The starting design is an antibody Fv that sits across a loop and neighbouring helices of Rho GTPase-activating protein gacX, from Dictyostelium discoideum.

Target: STVEEVNIPLFLHNGFKYIIQHGLGIEGIFRIAGTKDKVKQLQMQLDKGENIDYDASKVDPVDLADLMKIYFRELPDCLLQSDQYDHFISLLTLDRLGQIQKLRELVSSLRPENREMLKQLIWFLGRIAVNSTTNKMSEENLGLVWGPNLLWKGGKAVSTTDMMELMAGAGKIKLIVTLLIEEQEHVF

Starting design: VH: QVQLVQSGAEVKKPGASVKVSCKASGYTFTDYAMHWVRQAPGQGLEWMGYIDPSDSYTKYNEKFKGKATMTSDTSASTAYMELSSLRSDDTAVYYCARVYDSWEGYFDYWGQGTTVTVSS VL: DIVMTQSPSTLSASVGDRVTITCKASQSISSYVAWYQQKPGKAPKLLISDASSLESGVPSRFSGSGSGTEFTLTISSLQPDDFATYFCQQYNSWPYTFGQGTKLEIK

Predicted starting complex, target first:
Amino acid sequence: STVEEVNIPLFLHNGFKYIIQHGLGIEGIFRIAGTKDKVKQLQMQLDKGENIDYDASKVDPVDLADLMKIYFRELPDCLLQSDQYDHFISLLTLDRLGQIQKLRELVSSLRPENREMLKQLIWFLGRIAVNSTTNKMSEENLGLVWGPNLLWKGGKAVSTTDMMELMAGAGKIKLIVTLLIEEQEHVF
Amino acid sequence: QVQLVQSGAEVKKPGASVKVSCKASGYTFTDYAMHWVRQAPGQGLEWMGYIDPSDSYTKYNEKFKGKATMTSDTSASTAYMELSSLRSDDTAVYYCARVYDSWEGYFDYWGQGTTVTVSS
Amino acid sequence: DIVMTQSPSTLSASVGDRVTITCKASQSISSYVAWYQQKPGKAPKLLISDASSLESGVPSRFSGSGSGTEFTLTISSLQPDDFATYFCQQYNSWPYTFGQGTKLEIK
Repeated sequence: STVEEVNIPLFLHNGFKYIIQHGLGIEGIFRIAGTKDKVKQLQMQLDKGENIDYDASKVDPVDLADLMKIYFRELPDCLLQSDQYDHFISLLTLDRLGQIQKLRELVSSLRPENREMLKQLIWFLGRIAVNSTTNKMSEENLGLVWGPNLLWKGGKAVSTTDMMELMAGAGKIKLIVTLLIEEQEHVF
Repeated sequence: QVQLVQSGAEVKKPGASVKVSCKASGYTFTDYAMHWVRQAPGQGLEWMGYIDPSDSYTKYNEKFKGKATMTSDTSASTAYMELSSLRSDDTAVYYCARVYDSWEGYFDYWGQGTTVTVSS
Repeated sequence: DIVMTQSPSTLSASVGDRVTITCKASQSISSYVAWYQQKPGKAPKLLISDASSLESGVPSRFSGSGSGTEFTLTISSLQPDDFATYFCQQYNSWPYTFGQGTKLEIK
């Protein structure tokens, strides 16, 4: 196949593949912390533009899982786009069918690059959730750990009120990511 | 203003069980994992495991699997650790401790400790 | 498991002295080391994280250094309040492990 069939960074494409091959049975994948110095080494390789051969280096899938979360957390703006935060949170006031319809609208309005990356990430998380009886990472568990990496309110919290709003929003972001995974066939 | 207050000292016979509590205040209980660390008399510190109060996920040090059971009650902002089939070498001070944040693995707040004494 | 070995096990020093406590890891752990102070009958208190980052409220006479496998905690001018046992902890990988402790006794 051609490189044009990969619409996301190569390290993510190959990383998803690697975790599907080696990590679906790991209890707490994406929840448990990796080995910090190894994650740091991987991040340094990525930052230098080096290609990482996960199989040749025998990368621990837990370390790669941390690297992926770091990548999304360090994007200049969150994947779901911080200016859409209130729109995403507000969909939770709707019934289930309304939530799905609104989510489809919000996802279709994302920048094309963000929408494609989100689609592939959510597909990948769905693969993990199918194995939740073994890995203990249901859609809701994945929503909990991925939420902070995918959506945050723009600007920095500079007051006690801002910090309280961020803390109150974490449970809502969890539900939005959970819905993305559960209803991906209707959203993408 | 973060505070972790543990239940009082316990004296138990071999074979019994004990449940230690750790009540948290001054922060959102479900945002931080609660860890348990033991210190046997005259010994160093041993990490036992943690519970994530947000969904009750637990991770145990392999040494303590089957010995310790960690639970929490989010409505009471309280974590629990139960030790089963107590032996004399389970005599120790047991601490609850909170991580700095979910990304780090060091402990910025500690409970006062609960002494568990196992004697015949 | 990563073994953390502290030296010395016991250290006697006078007020005003400079003291150094060493912690050696059985494998490289980058800078993922924390240091704790524990007074008799009390819980440990965090002093330093990330090998050298001083926690808020900890006196500036405490400092940490090191990377890889060898780490030090230094008290530049010992005070009476510094009488305690000191522990290092690695948080590079599971399970987290602590050094056996260094008891600092004031002459």

Numbering runs sequentially along each chain, and antibody residues are marked heavy or light. Heavy Asp52, Asp55 and Tyr57 surround target Arg31, heavy Trp103 lies against target Asp66, Ile70 and Arg73, and the light chain follows the target from Ala33 to Asp37. All structures and outcomes here are computed, not measured.

## Design 1: Two tyrosines

Q: Heavy Gly105 grazes target Lys36, and light Ser93 rests on target Thr35. What if we change heavy glycine 105 and light serine 93 to tyrosine?

A: The design scores level with its parent, the best design so far, which stays. Heavy Tyr105 reaches target Ala33 and light Tyr93 keeps the Thr35 contact, but heavy Tyr57 leaves target Ile32, perhaps cancelling any gain.

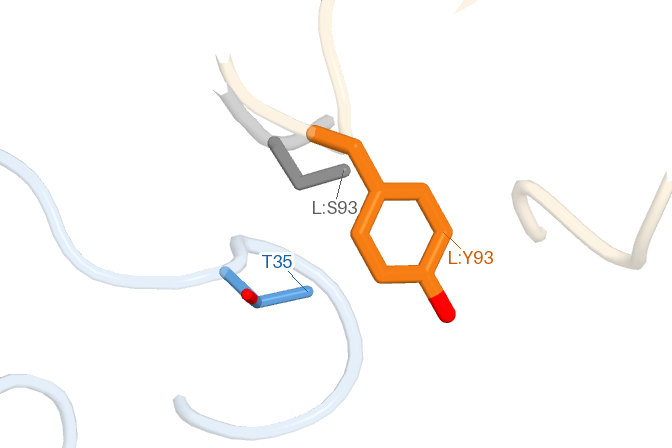
Light serine 93 to tyrosine beside target Thr35, with the old side chain gray, the new orange and the target blue. These views use one predicted model apiece and draw its polar contacts as dashes; only those that persist from model to model count as bonds in the text.

## Design 2: Methionine, threonine, isoleucine

Q: Heavy Asp31 brushes target Met167, while light Ser93 and Trp94 contact target Thr35 and Ala33. How about heavy aspartate 31 to methionine, light serine 93 to threonine and light tryptophan 94 to isoleucine?

A: It roughly ties, so the parent stays. Heavy Met31 meets target Ala170 and light Thr93 hydrogen-bonds to Thr35, but light Ile94 loses Ala33, a possible trade-off.

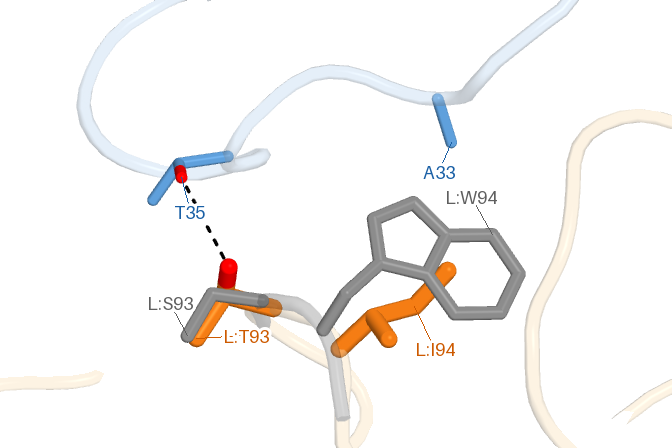
Light serine 93 to threonine and tryptophan 94 to isoleucine, near target Ala33 and Thr35.

## Design 3: Three aromatics

Q: Heavy Lys59 skims target Ile32, light Trp94 hydrogen-bonds to target Ala33's backbone, and light Tyr96 has no stable contact. What comes of heavy lysine 59 to tyrosine, light tryptophan 94 to tyrosine and light tyrosine 96 to tryptophan?

A: This scores slightly above the parent and replaces it. Heavy Tyr59 settles against Ile32, plausibly a good hydrophobic match, though its effect is not isolated. Light Tyr94 touches Ala33 without the hydrogen bond, and light Trp96 finds no partner.

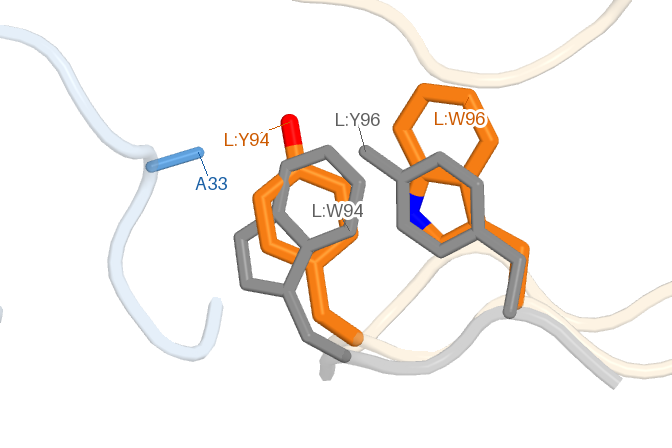
Light tryptophan 94 to tyrosine and tyrosine 96 to tryptophan, with target Ala33.

## Design 4: Lysine, tyrosine, aspartate

Q: Heavy Tyr59 contacts target Ile32, light Ser30 grazes target Asp37 and Lys40, and light Ser93 touches target Thr35. What about heavy tyrosine 59 to lysine, light serine 30 to tyrosine and light serine 93 to aspartate?

A: It scores below the parent and is dropped. Light Tyr30 meets Lys40 and light Asp93 hydrogen-bonds to Thr35, but heavy Lys59 loses Ile32. The antibody also shifts, obscuring the cause.

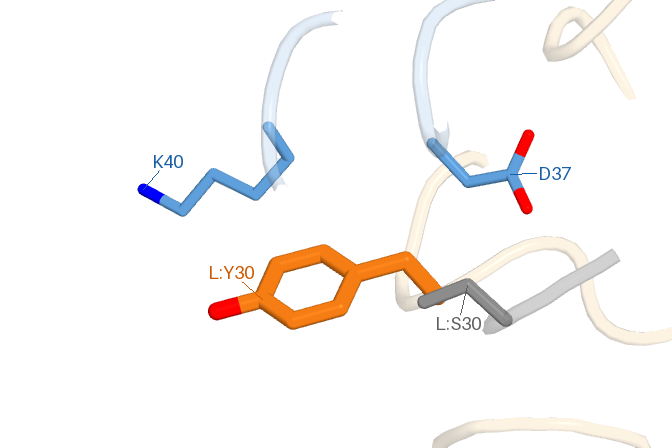
Light serine 30 to tyrosine, near target Asp37 and Lys40.

## Design 5: Arginine at heavy 59

Q: What does heavy tyrosine 59 to arginine do alone, replacing the ring against target Ile32?

A: The score hardly moves, and the parent stays. Heavy Arg59 only brushes target Ile32 and Ala33, and heavy Asp52 loses its salt bridge to target Arg31. The ring appears dispensable.

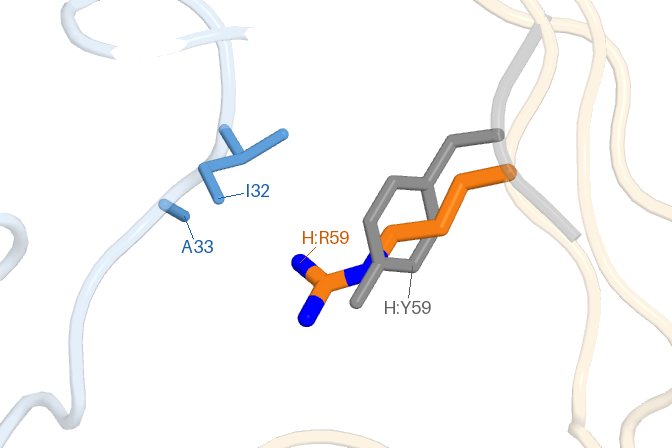
Heavy tyrosine 59 to arginine, near target Ile32 and Ala33.

## Design 6: Lysine and glutamate

Q: Suppose we change heavy tyrosine 59 to lysine and light serine 93 to glutamate, where they touch target Ile32 and Thr35?

A: The result is on par with the parent, which remains. Both new side chains keep those contacts, suggesting these positions tolerate charge.

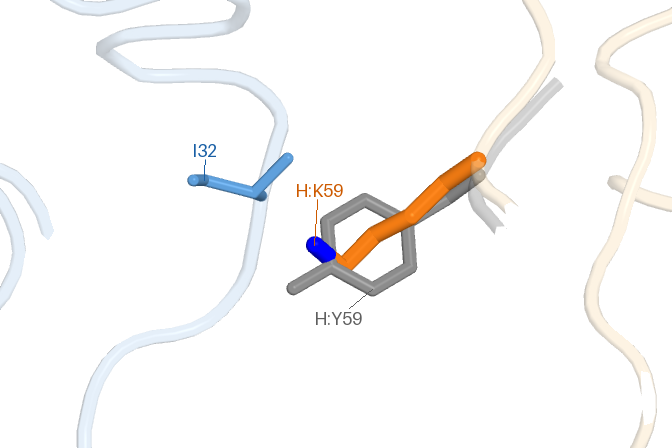
Heavy tyrosine 59 to lysine, beside target Ile32.

## Design 7: Heavy 33 and 59

Q: Heavy Ala33 has no lasting contact, while heavy Tyr59 leans on target Ile32. What follows from heavy alanine 33 to tryptophan with heavy tyrosine 59 to lysine?

A: The pair scores above the parent and is carried forward. The antibody repositions, heavy Trp33 lies against target Arg31 and Val145, and heavy Asp31 forms a salt bridge with target Lys174. Heavy Lys59 just grazes Ile32. The tryptophan is the likelier contributor, since rings pack well against arginine and earlier designs with this lysine showed no gain.

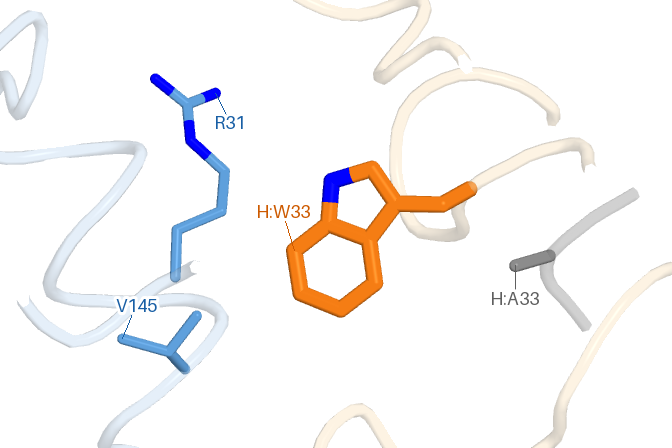
Heavy alanine 33 to tryptophan, with target Arg31 and Val145.

## Design 8: Heavy 33 and 102

Q: Heavy Trp33 covers target Arg31 and Val145, and heavy Ser102 has no regular partner. How do heavy tryptophan 33 to alanine and heavy serine 102 to leucine fare?

A: They score far below the parent and are discarded. Heavy Leu102 finds target Met167 in a shifted pose, but the salt bridges from heavy Asp31 and Asp52 break. Hydrophobic contact with Met167 apparently cannot cover the losses.

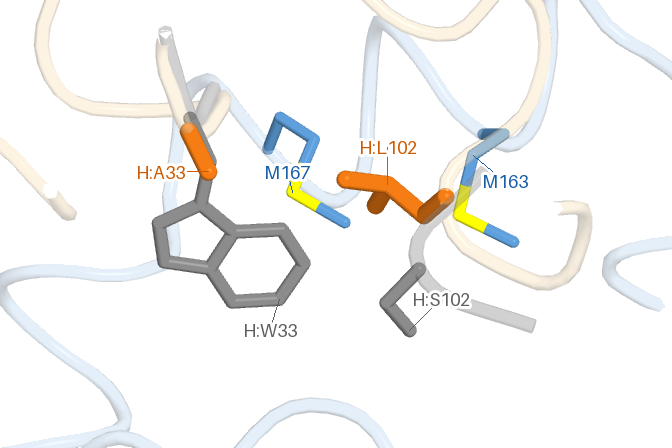
Heavy serine 102 to leucine and tryptophan 33 to alanine, with target Met163 and Met167 and the parent overlaid on the new pose.

## Design 9: Moving a charge

Q: Heavy Asp101 pairs with target Arg73, next to the unengaged heavy Ser102. What if heavy aspartate 101 to serine and serine 102 to glutamate accompany heavy tryptophan 33 to alanine, which removes the ring on target Arg31?

A: This scores below the parent, which stays. Heavy Glu102 pairs with target Lys69, but the pose moves and the bridges to target Arg73 and Lys174 vanish. Together with the missing ring, that probably outweighs the gain.

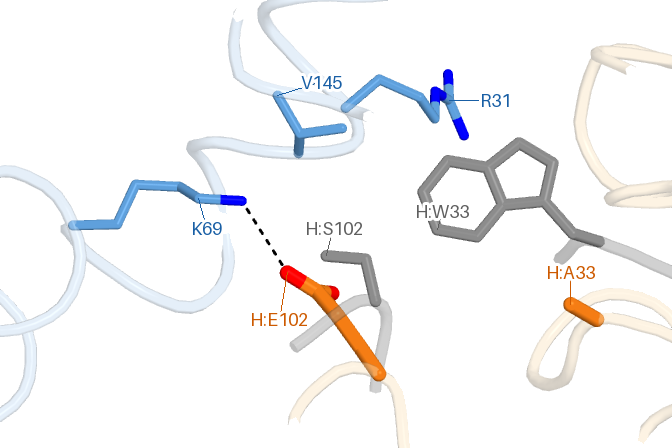
Heavy tryptophan 33 to alanine and serine 102 to glutamate, with target Arg31, Lys69 and Val145.

## Design 10: Light-chain charges

Q: Light Ser28 skims target Asp37, and light Ser30 hydrogen-bonds to target Lys40. What about light serine 28 to arginine and serine 30 to glutamate, plus heavy tryptophan 33 to alanine beside target Arg31?

A: Scoring below the parent, it is set aside. Light Glu30 bridges to Lys40, while light Arg28 merely grazes Asp37. Each return to heavy Ala33 comes with a shifted pose and no bridge to target Lys174, hinting that the ring positions the heavy chain.

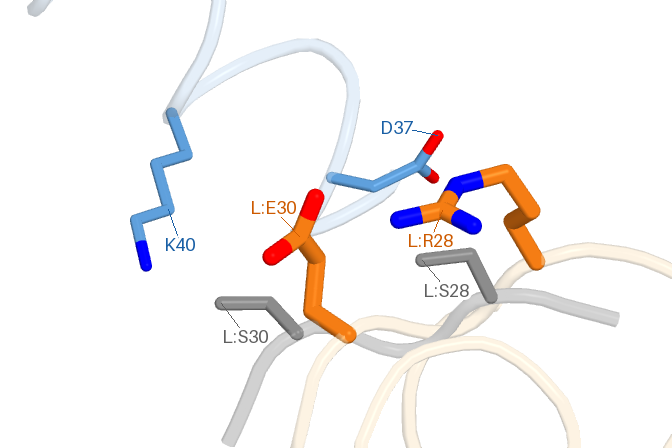
Light serine 30 to glutamate and serine 28 to arginine, near target Asp37 and Lys40.

## Design 11: Three loops

Q: Light Tyr32 rests on target Lys36, while heavy Ser54 and light Glu55 brush target Asn141 and Thr160. What happens with heavy serine 54 to threonine, light tyrosine 32 to aspartate and light glutamate 55 to leucine?

A: The design scores far below the parent and is dropped. No reliable placement emerges, so contacts cannot explain it, although losing the ring on Lys36 is one suspect.

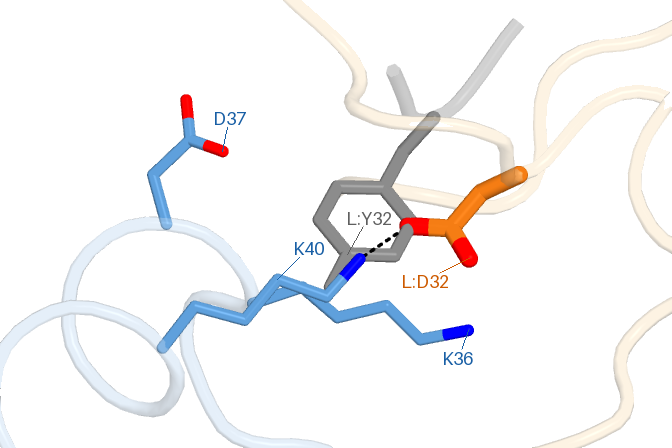
Light tyrosine 32 to aspartate, with target Lys36, Asp37 and Lys40.

## Design 12: Heavy-chain rings

Q: Heavy Trp33 contacts target Arg31 and Val145, heavy Tyr50 grazes target Arg31 and Ile32, and heavy Lys59 skims Ile32. How about heavy tryptophan 33 to tyrosine, tyrosine 50 to tryptophan and lysine 59 to tyrosine?

A: These substitutions score above the parent and are kept. Heavy Tyr33 and Trp50 both press against Arg31, with Tyr33 also hydrogen-bonding to its backbone, and heavy Tyr59 covers Ile32. A fuller aromatic surround for the arginine may explain the joint gain.

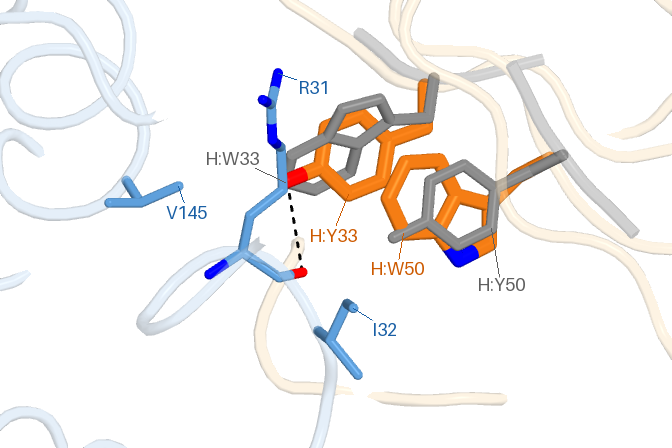
Heavy tryptophan 33 to tyrosine and tyrosine 50 to tryptophan, with target Arg31, Ile32 and Val145.

## Design 13: Histidine and tyrosines

Q: Heavy Asp55 pairs with target Arg31, light Asn92 hydrogen-bonds to target Lys36 and Asp37, and light Ser93 touches target Thr35. What of heavy aspartate 55 to histidine, with light asparagine 92 and serine 93 to tyrosine?

A: It scores far below the parent, which stays, and its position on the target is uncertain. Light Tyr93 was tolerated earlier, so losing the aspartate or asparagine seems the likelier cause.

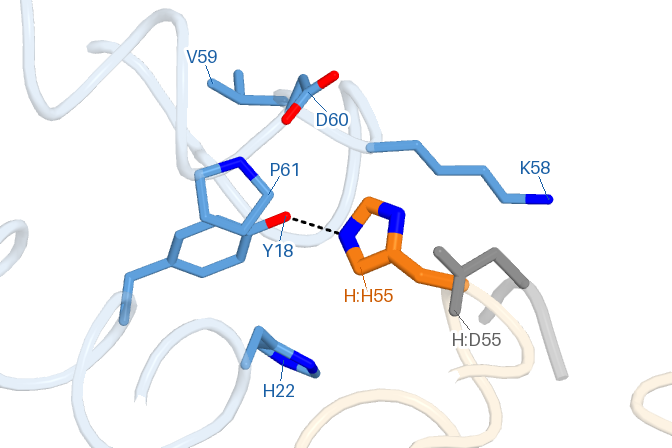
Heavy aspartate 55 to histidine, with target Tyr18, His22 and Lys58 through Pro61, and the parent overlaid on the new pose.

## Design 14: Tyrosine, alanine, aspartate

Q: Heavy Trp103 contacts target Lys36 and Ile70, heavy Gly105 has no steady partner, and light Ser30 touches target Asp37. How do heavy tryptophan 103 to tyrosine, heavy glycine 105 to alanine and light serine 30 to aspartate compare?

A: They score below the parent and are not kept. Heavy Tyr103 hydrogen-bonds to target Arg73 and Asn149, heavy Ala105 grazes Lys36, and light Asp30 pairs with target Lys40. However, the antibody shifts, losing the Ile70 packing and heavy Asp31's bridge to target Lys174, which may matter more.

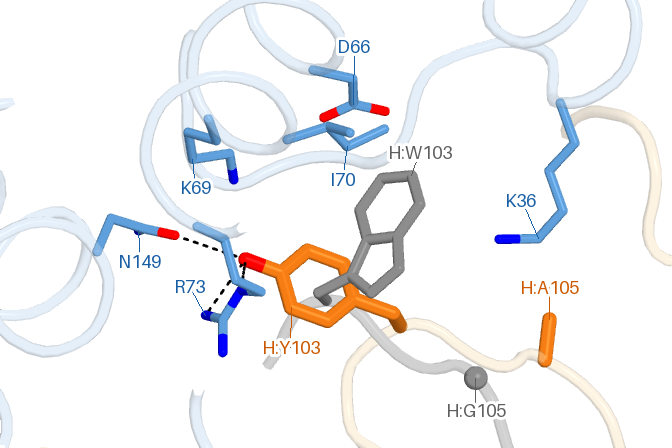
Heavy tryptophan 103 to tyrosine and glycine 105 to alanine, with target Lys36, Ile70, Arg73 and Asn149.

## What gacX wants from a binder

Design 12, which builds on designs 3 and 7, is the best overall. It scores far above the start, with a confidently predicted interface.

Final design: VH: QVQLVQSGAEVKKPGASVKVSCKASGYTFTDYYMHWVRQAPGQGLEWMGWIDPSDSYTYYNEKFKGKATMTSDTSASTAYMELSSLRSDDTAVYYCARVYDSWEGYFDYWGQGTTVTVSS VL: DIVMTQSPSTLSASVGDRVTITCKASQSISSYVAWYQQKPGKAPKLLISDASSLESGVPSRFSGSGSGTEFTLTISSLQPDDFATYFCQQYNSYPWTFGQGTKLEIK

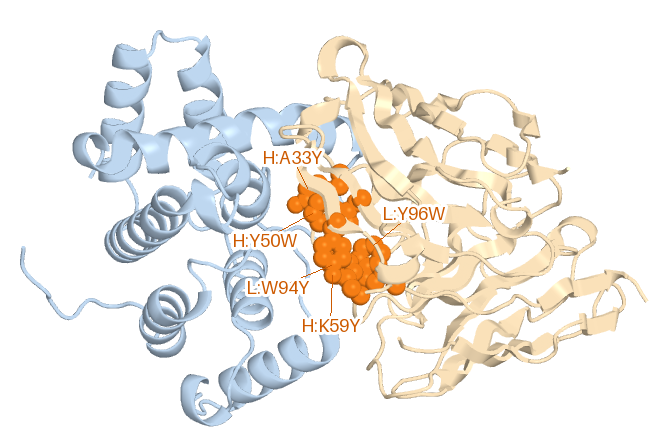
The final complex, with the target pale blue, the antibody pale orange and side chains that differ from the start as orange spheres.

The predictions favor surrounding target Arg31 with rings at heavy 33, 50 and 57 and acids at heavy 52 and 55. Heavy Asp31 and Asp101 add salt bridges to target Lys174 and Arg73, and heavy Trp103 offers target Ile70 a large hydrophobic face. Light Tyr32 and Tyr91 lie against target Lys36, while the small, polar light Asn92 hydrogen-bonds to target Lys36 and Asp37. Heavy 59 and light 93 accept varied side chains.

Although the evidence comes from combined substitutions, the predictions argue against shrinking heavy 33 to alanine, and suggest caution in replacing heavy Asp55, heavy Trp103, light Tyr32 or light Asn92. They also disfavor gaining salt bridges to target Lys40 or Lys69 at the cost of the heavy chain's established contacts.